Antibody variants against a UPF0033 domain-containing protein

The target was a UPF0033 domain-containing protein from Eubacteriales: MIDARGLSCPQPVLLIKSAVEKTHESQYTLLTDNMPCVENVCRFAKSAGYEAEYKKQNEEEFLVTLTRK

The starting antibody Fv, with heavy (HC) and light (LC) chains each numbered sequentially, was: VH: EVQLVQSGAEVKKPGSSVKVSCKASGYTFTYYYMHWVRQAPGQGLEWIGEIESSYDKTNYNQKFKDRATLTVDKSTSTAYMELSSLRSEDTAVYYCARHYTDVELQEAKFIWGQGTLVTVSS VL: DIQMTQSPSSVSASVGDRVTITCKASQGIIFFLAWYQQKPGKSPKLLIYAADNLQSGVPSRFSDSGSGTDFTLTISSLQPEDFATYFCQQFYRSPTTFGGGTKVEIK

All structures and binding outcomes described here were computed predictions, not measurements.

The first trial combined HC Y27Q, HC L105Y and LC F31H. HC Tyr27 had no steady contact, HC Leu105 lay against target Arg43 and Phe44, and LC Phe31 covered target Leu14, Leu15 and Ser18. Introduced into the starting design, these changes were predicted to impair binding. No reliable pose emerged, so the cause was unclear, although two nonpolar contact residues had been replaced.

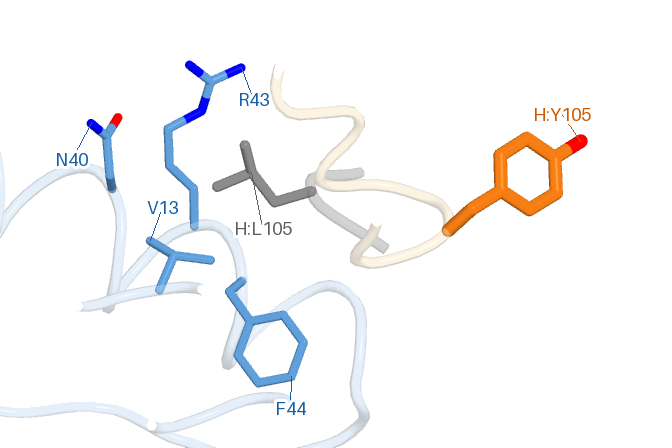
HC L105Y laid onto the earlier pose, with the old side chain gray, the new one orange, and target Val13, Asn40, Arg43 and Phe44 blue. The close-ups each come from a single predicted structure, whose polar contacts are dashed; the text follows the consensus of the predictions, so the two can differ.

The second trial made HC Y33S, T101Y and V103D. HC Tyr33 lacked steady contact, while in CDR-H3, Thr101 grazed target Pro10 and Val103 grazed target Arg43. With these changes, the antibody was expected to bind more avidly, and it became the best design so far. HC Tyr101 packed against target Pro10, Val13, Leu14, Lys17 and Phe44, and HC Asp103 formed a salt bridge with target Arg43. HC Tyr32 met target Asn40, while HC Tyr31 and Leu105 lost their packing. Both the ring on a largely nonpolar patch and the charge pair may have helped.

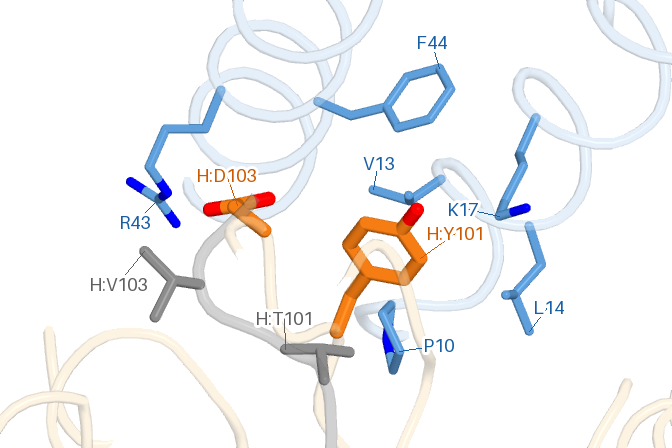
HC T101Y and V103D with target Pro10, Val13, Leu14, Lys17, Arg43 and Phe44.

Next came LC I30L, F91V and R93I. LC Ile30 brushed target Leu15, LC Phe91 rested on target Gln11 and Leu14, and LC Arg93 hydrogen-bonded to the backbone of target Arg5. For predicted binding, the combination was harmful. LC Leu30 behaved like its predecessor, LC Val91 kept a backbone hydrogen bond to target Gln11 but lost the packing, and LC Ile93 only skimmed target Gly6 and Leu7. Either loss could have outweighed new contacts made by CDR-H1.

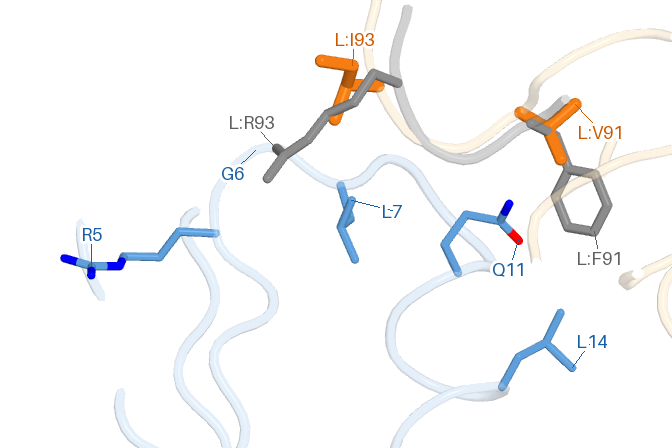
LC R93I and F91V with target Arg5, Gly6, Leu7, Gln11 and Leu14.

The fourth trial joined HC H99S with LC F31Y and Y92K. The old residues touched, respectively, target Pro10, the target helix around Leu15, and target Leu7. Placed in the best design so far, the changes weakened modelled binding. HC Ser99 gained a hydrogen bond to the backbone of target Cys9, but both new LC residues made only glancing contact. Reduced cover of the target's leucines was a plausible cause.

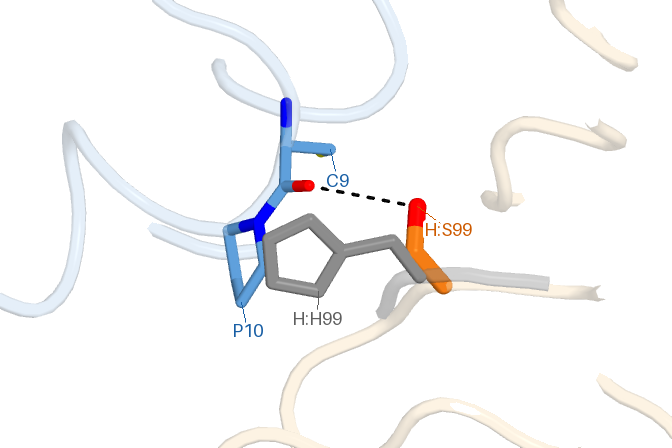
HC H99S with target Cys9 and Pro10, the old binder laid onto the new pose.

The fifth trial made HC K57L, HC Q106L and LC F31V. HC Lys57 lightly touched target Asn34, HC Gln106 brushed target Lys17 and Ser47, and LC Phe31 sat on target Leu14, Leu15 and Ser18. With these changes, the antibody was expected to bind far less avidly. It could not be placed with confidence, leaving no contacts to explain the decline.

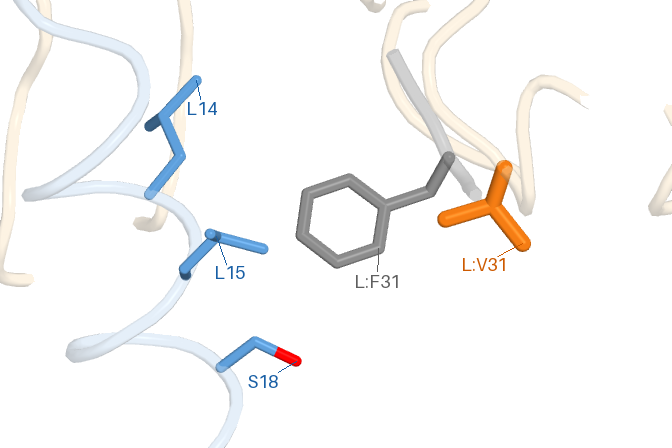
LC F31V laid onto the earlier pose, with target Leu14, Leu15 and Ser18.

The sixth trial made LC F91V alone, replacing the CDR-L3 ring that lay on target Gln11 and Leu14. For computed binding, the change was detrimental. The backbone hydrogen bond to target Gln11 survived, but the packing disappeared, and LC Phe31 lost its hold on target Leu15. Valine, although hydrophobic, was probably too short to fill the space.

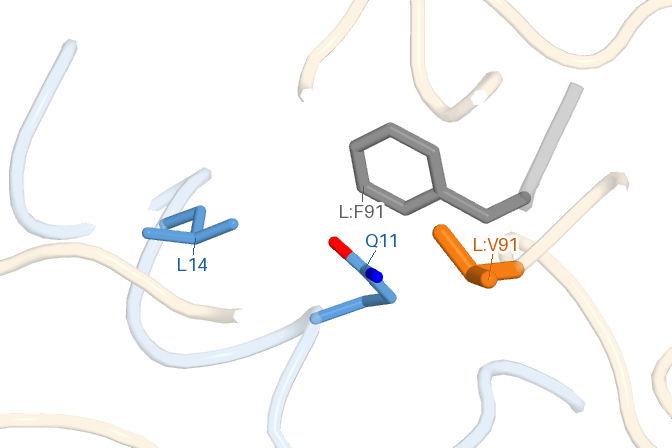
LC F91V with target Gln11 and Leu14.

The seventh trial, LC S94I, replaced a serine that just reached target Ser8. Swapped into the best design so far, it left predicted binding about the same and was not kept. The isoleucine found no steady partner, suggesting that this side chain contributed little.

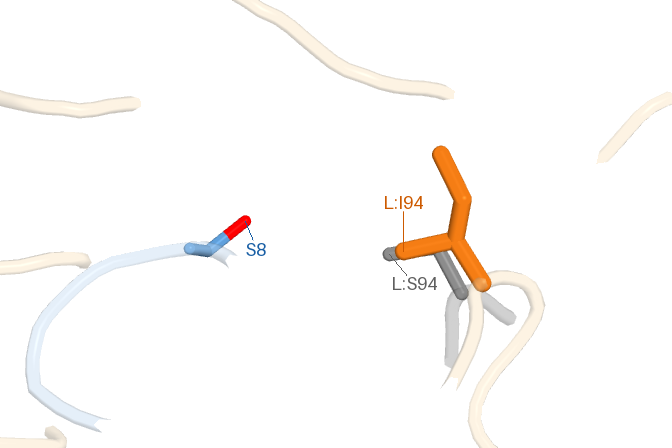
LC S94I with target Ser8.

The eighth trial combined HC Q106L with LC F91V and R93T. HC Gln106 grazed target Lys17 and Ser47, LC Phe91 packed against target Gln11 and Leu14, and LC Arg93 bonded to the backbone of target Arg5. With all three replaced, much weaker binding was expected. No dependable pose resulted. Because LC F91V alone had cost less, one or both of its companions probably added to the damage.

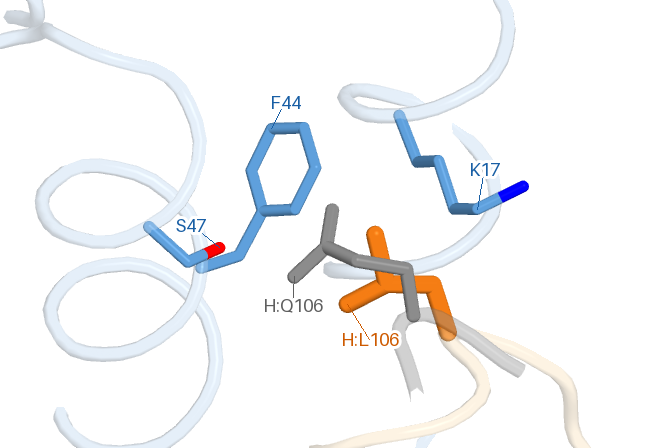
HC Q106L with target Lys17, Phe44 and Ser47.

The ninth trial made LC T96Y, at a CDR-L3 threonine with no steady target contact. For predicted binding, the change was highly beneficial, and it was carried forward. The tyrosine hydrogen-bonded to target Ser8, apparently spanning a gap that threonine could not. Elsewhere, HC Tyr31 gained packing and a hydrogen bond with target Glu39, while HC Tyr32 left target Asn40 and HC His99 and Tyr101 eased off target Pro10. Some of the benefit may therefore have come from a wider adjustment.

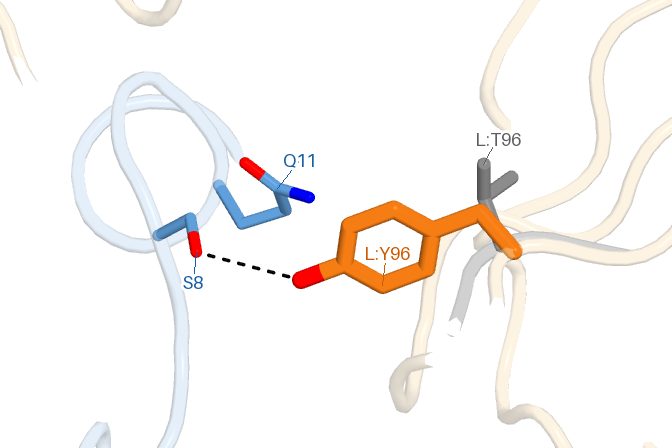
LC T96Y with target Ser8 and Gln11.

The tenth trial made LC F31Y alone, on the CDR-L1 ring covering target Leu14, Leu15 and Ser18. Introduced into the best design so far, it severely impaired modelled binding. Tyrosine scarcely reached those residues, and LC Arg93 lost a hydrogen bond to the backbone of target Gly6. A hydroxyl is costly to bury without a partner, which may have kept the ring from settling against the leucines.

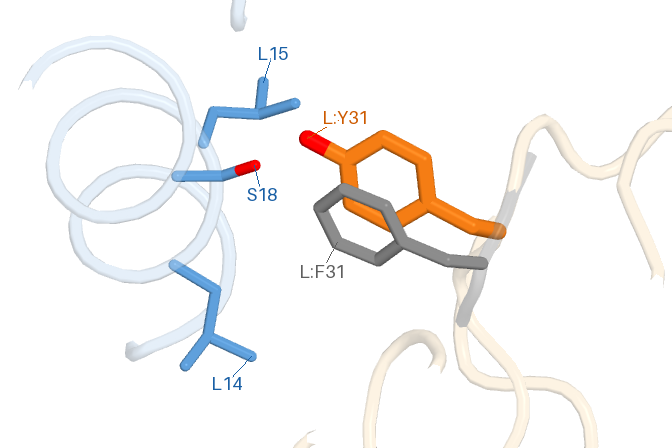
LC F31Y with target Leu14, Leu15 and Ser18.

The eleventh trial, LC F32L, changed the neighbouring ring, which contacted target Leu7, Gln11, Leu14 and Leu15. With leucine there, the antibody was predicted to bind less avidly. Contact with target Leu14 was lost, and LC Phe91 and Tyr92 also gave up contacts, although hydrogen bonds appeared elsewhere. The larger ring probably helped seat the surrounding aromatic cluster.

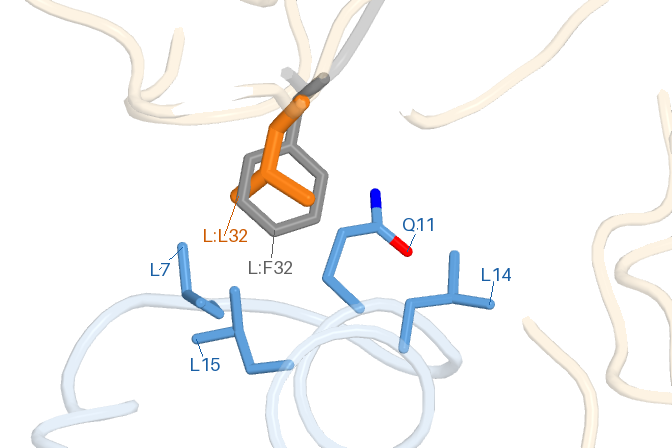
LC F32L with target Leu7, Gln11, Leu14 and Leu15.

The twelfth trial combined HC Y31K, HC A108M and LC R93N. HC Tyr31 engaged target Pro36 and Glu39, HC Ala108 brushed target Pro10 and Leu14, and LC Arg93 bonded to the backbone of target Arg5 and Gly6. For computed binding, the set was very harmful. The antibody adopted a different pose, with HC Lys31 touching target Gly6 and forming a salt bridge to target Asp33. HC Met108 lay on target Ser8, Asn34 and Pro36, and LC Asn93 had no steady partner. These contacts apparently could not replace the former arrangement.

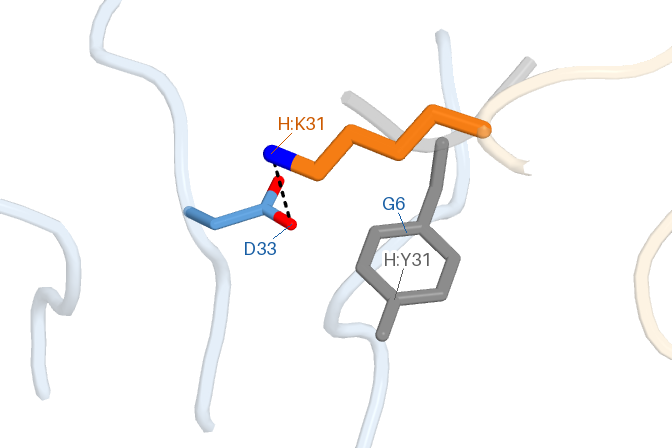
HC Y31K with target Gly6 and Asp33, the old binder laid onto the new pose.

The thirteenth trial, HC T30I, altered a CDR-H1 residue that skimmed target Arg43. Placed in the best design so far, it made little difference to predicted binding and was not retained. Isoleucine made no lasting contact, as might be expected at the rim of an interface.

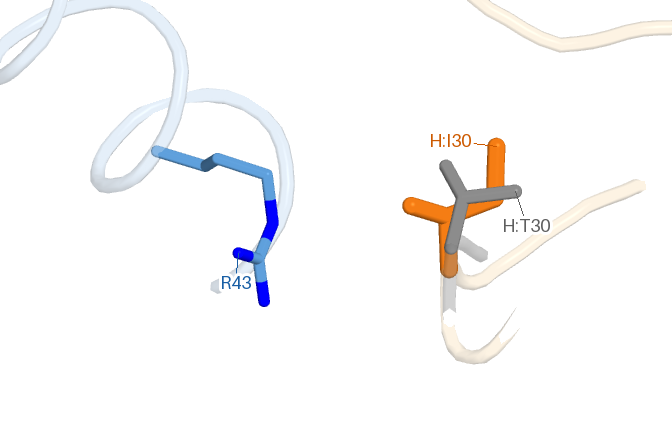
HC T30I with target Arg43.

The fourteenth trial made HC A108K, where alanine lightly touched target Pro10 and Leu14. With this change, the antibody was expected to bind far less avidly. Lysine touched them no more firmly, and HC Tyr31 lost its hydrogen bond to target Glu39, though HC Glu52 gained one to target Asn34. A long side chain, particularly a charged one, probably fitted poorly beside this nonpolar surface.

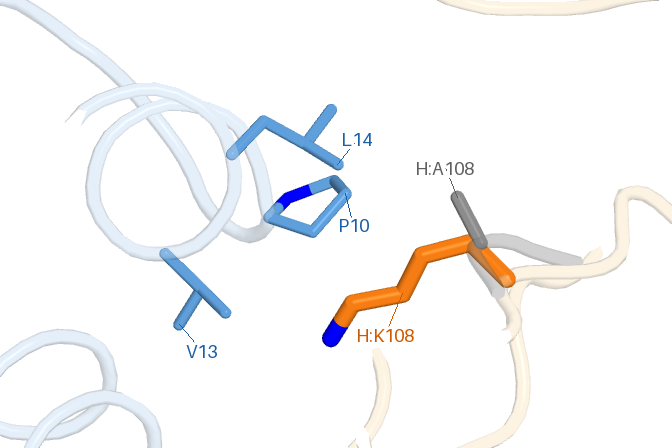
HC A108K with target Pro10, Val13 and Leu14.

The fifteenth trial, HC Y101M, replaced the ring lying across target Val13, Leu14, Lys17 and Phe44. For modelled binding, the change was unfavorable. Methionine packed against target Pro10, Val13 and Leu14 but not Lys17 or Phe44, and HC Asp103 lost its packing on target Arg43. The broad ring seemed better able to bridge the two helical stretches.

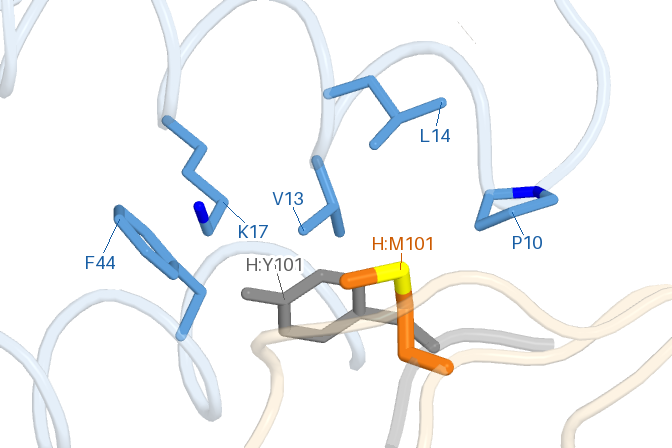
HC Y101M with target Pro10, Val13, Leu14, Lys17 and Phe44.

The best design overall came from the ninth trial and carried HC Y33S, T101Y and V103D with LC T96Y. It was predicted to bind far better than the start, with moderate confidence in its interface: VH: EVQLVQSGAEVKKPGSSVKVSCKASGYTFTYYSMHWVRQAPGQGLEWIGEIESSYDKTNYNQKFKDRATLTVDKSTSTAYMELSSLRSEDTAVYYCARHYYDDELQEAKFIWGQGTLVTVSS VL: DIQMTQSPSSVSASVGDRVTITCKASQGIIFFLAWYQQKPGKSPKLLIYAADNLQSGVPSRFSDSGSGTDFTLTISSLQPEDFATYFCQQFYRSPYTFGGGTKVEIK

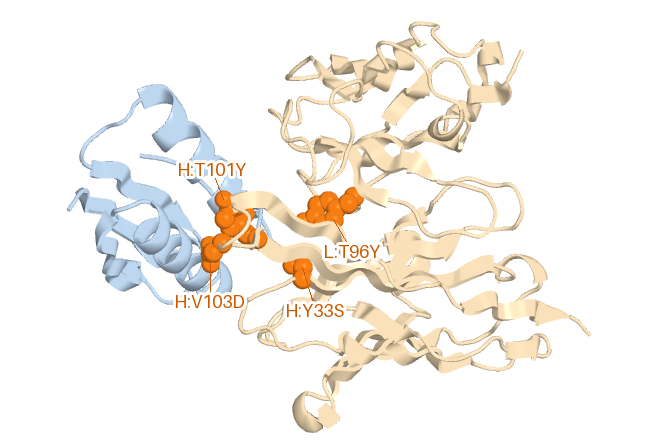
The final complex, with the target pale blue, the binder pale orange and side chains that differ from the start as orange spheres.

Against this target, the predictions favored aromatic cover of the helix bearing Gln11, Leu14 and Leu15: phenylalanine at LC 31, 32 and 91, and tyrosine at HC 101 reaching across to target Phe44. They also favored tyrosine at LC 96, hydrogen-bonded to target Ser8. Other contacts belonged to the preferred design but were never tested singly. LC Tyr92, LC Arg93, HC Ser33 and HC Glu50 held the target loop from Arg5 to Cys9, while HC Tyr31, Asp103 and Gln106 met target Glu39, Arg43 and Ser47, respectively. The predictions argued against trading the central rings for aliphatic side chains, adding a hydroxyl at LC 31, or placing lysine at HC 108, and showed no clear gain from isoleucine at HC 30 or LC 94.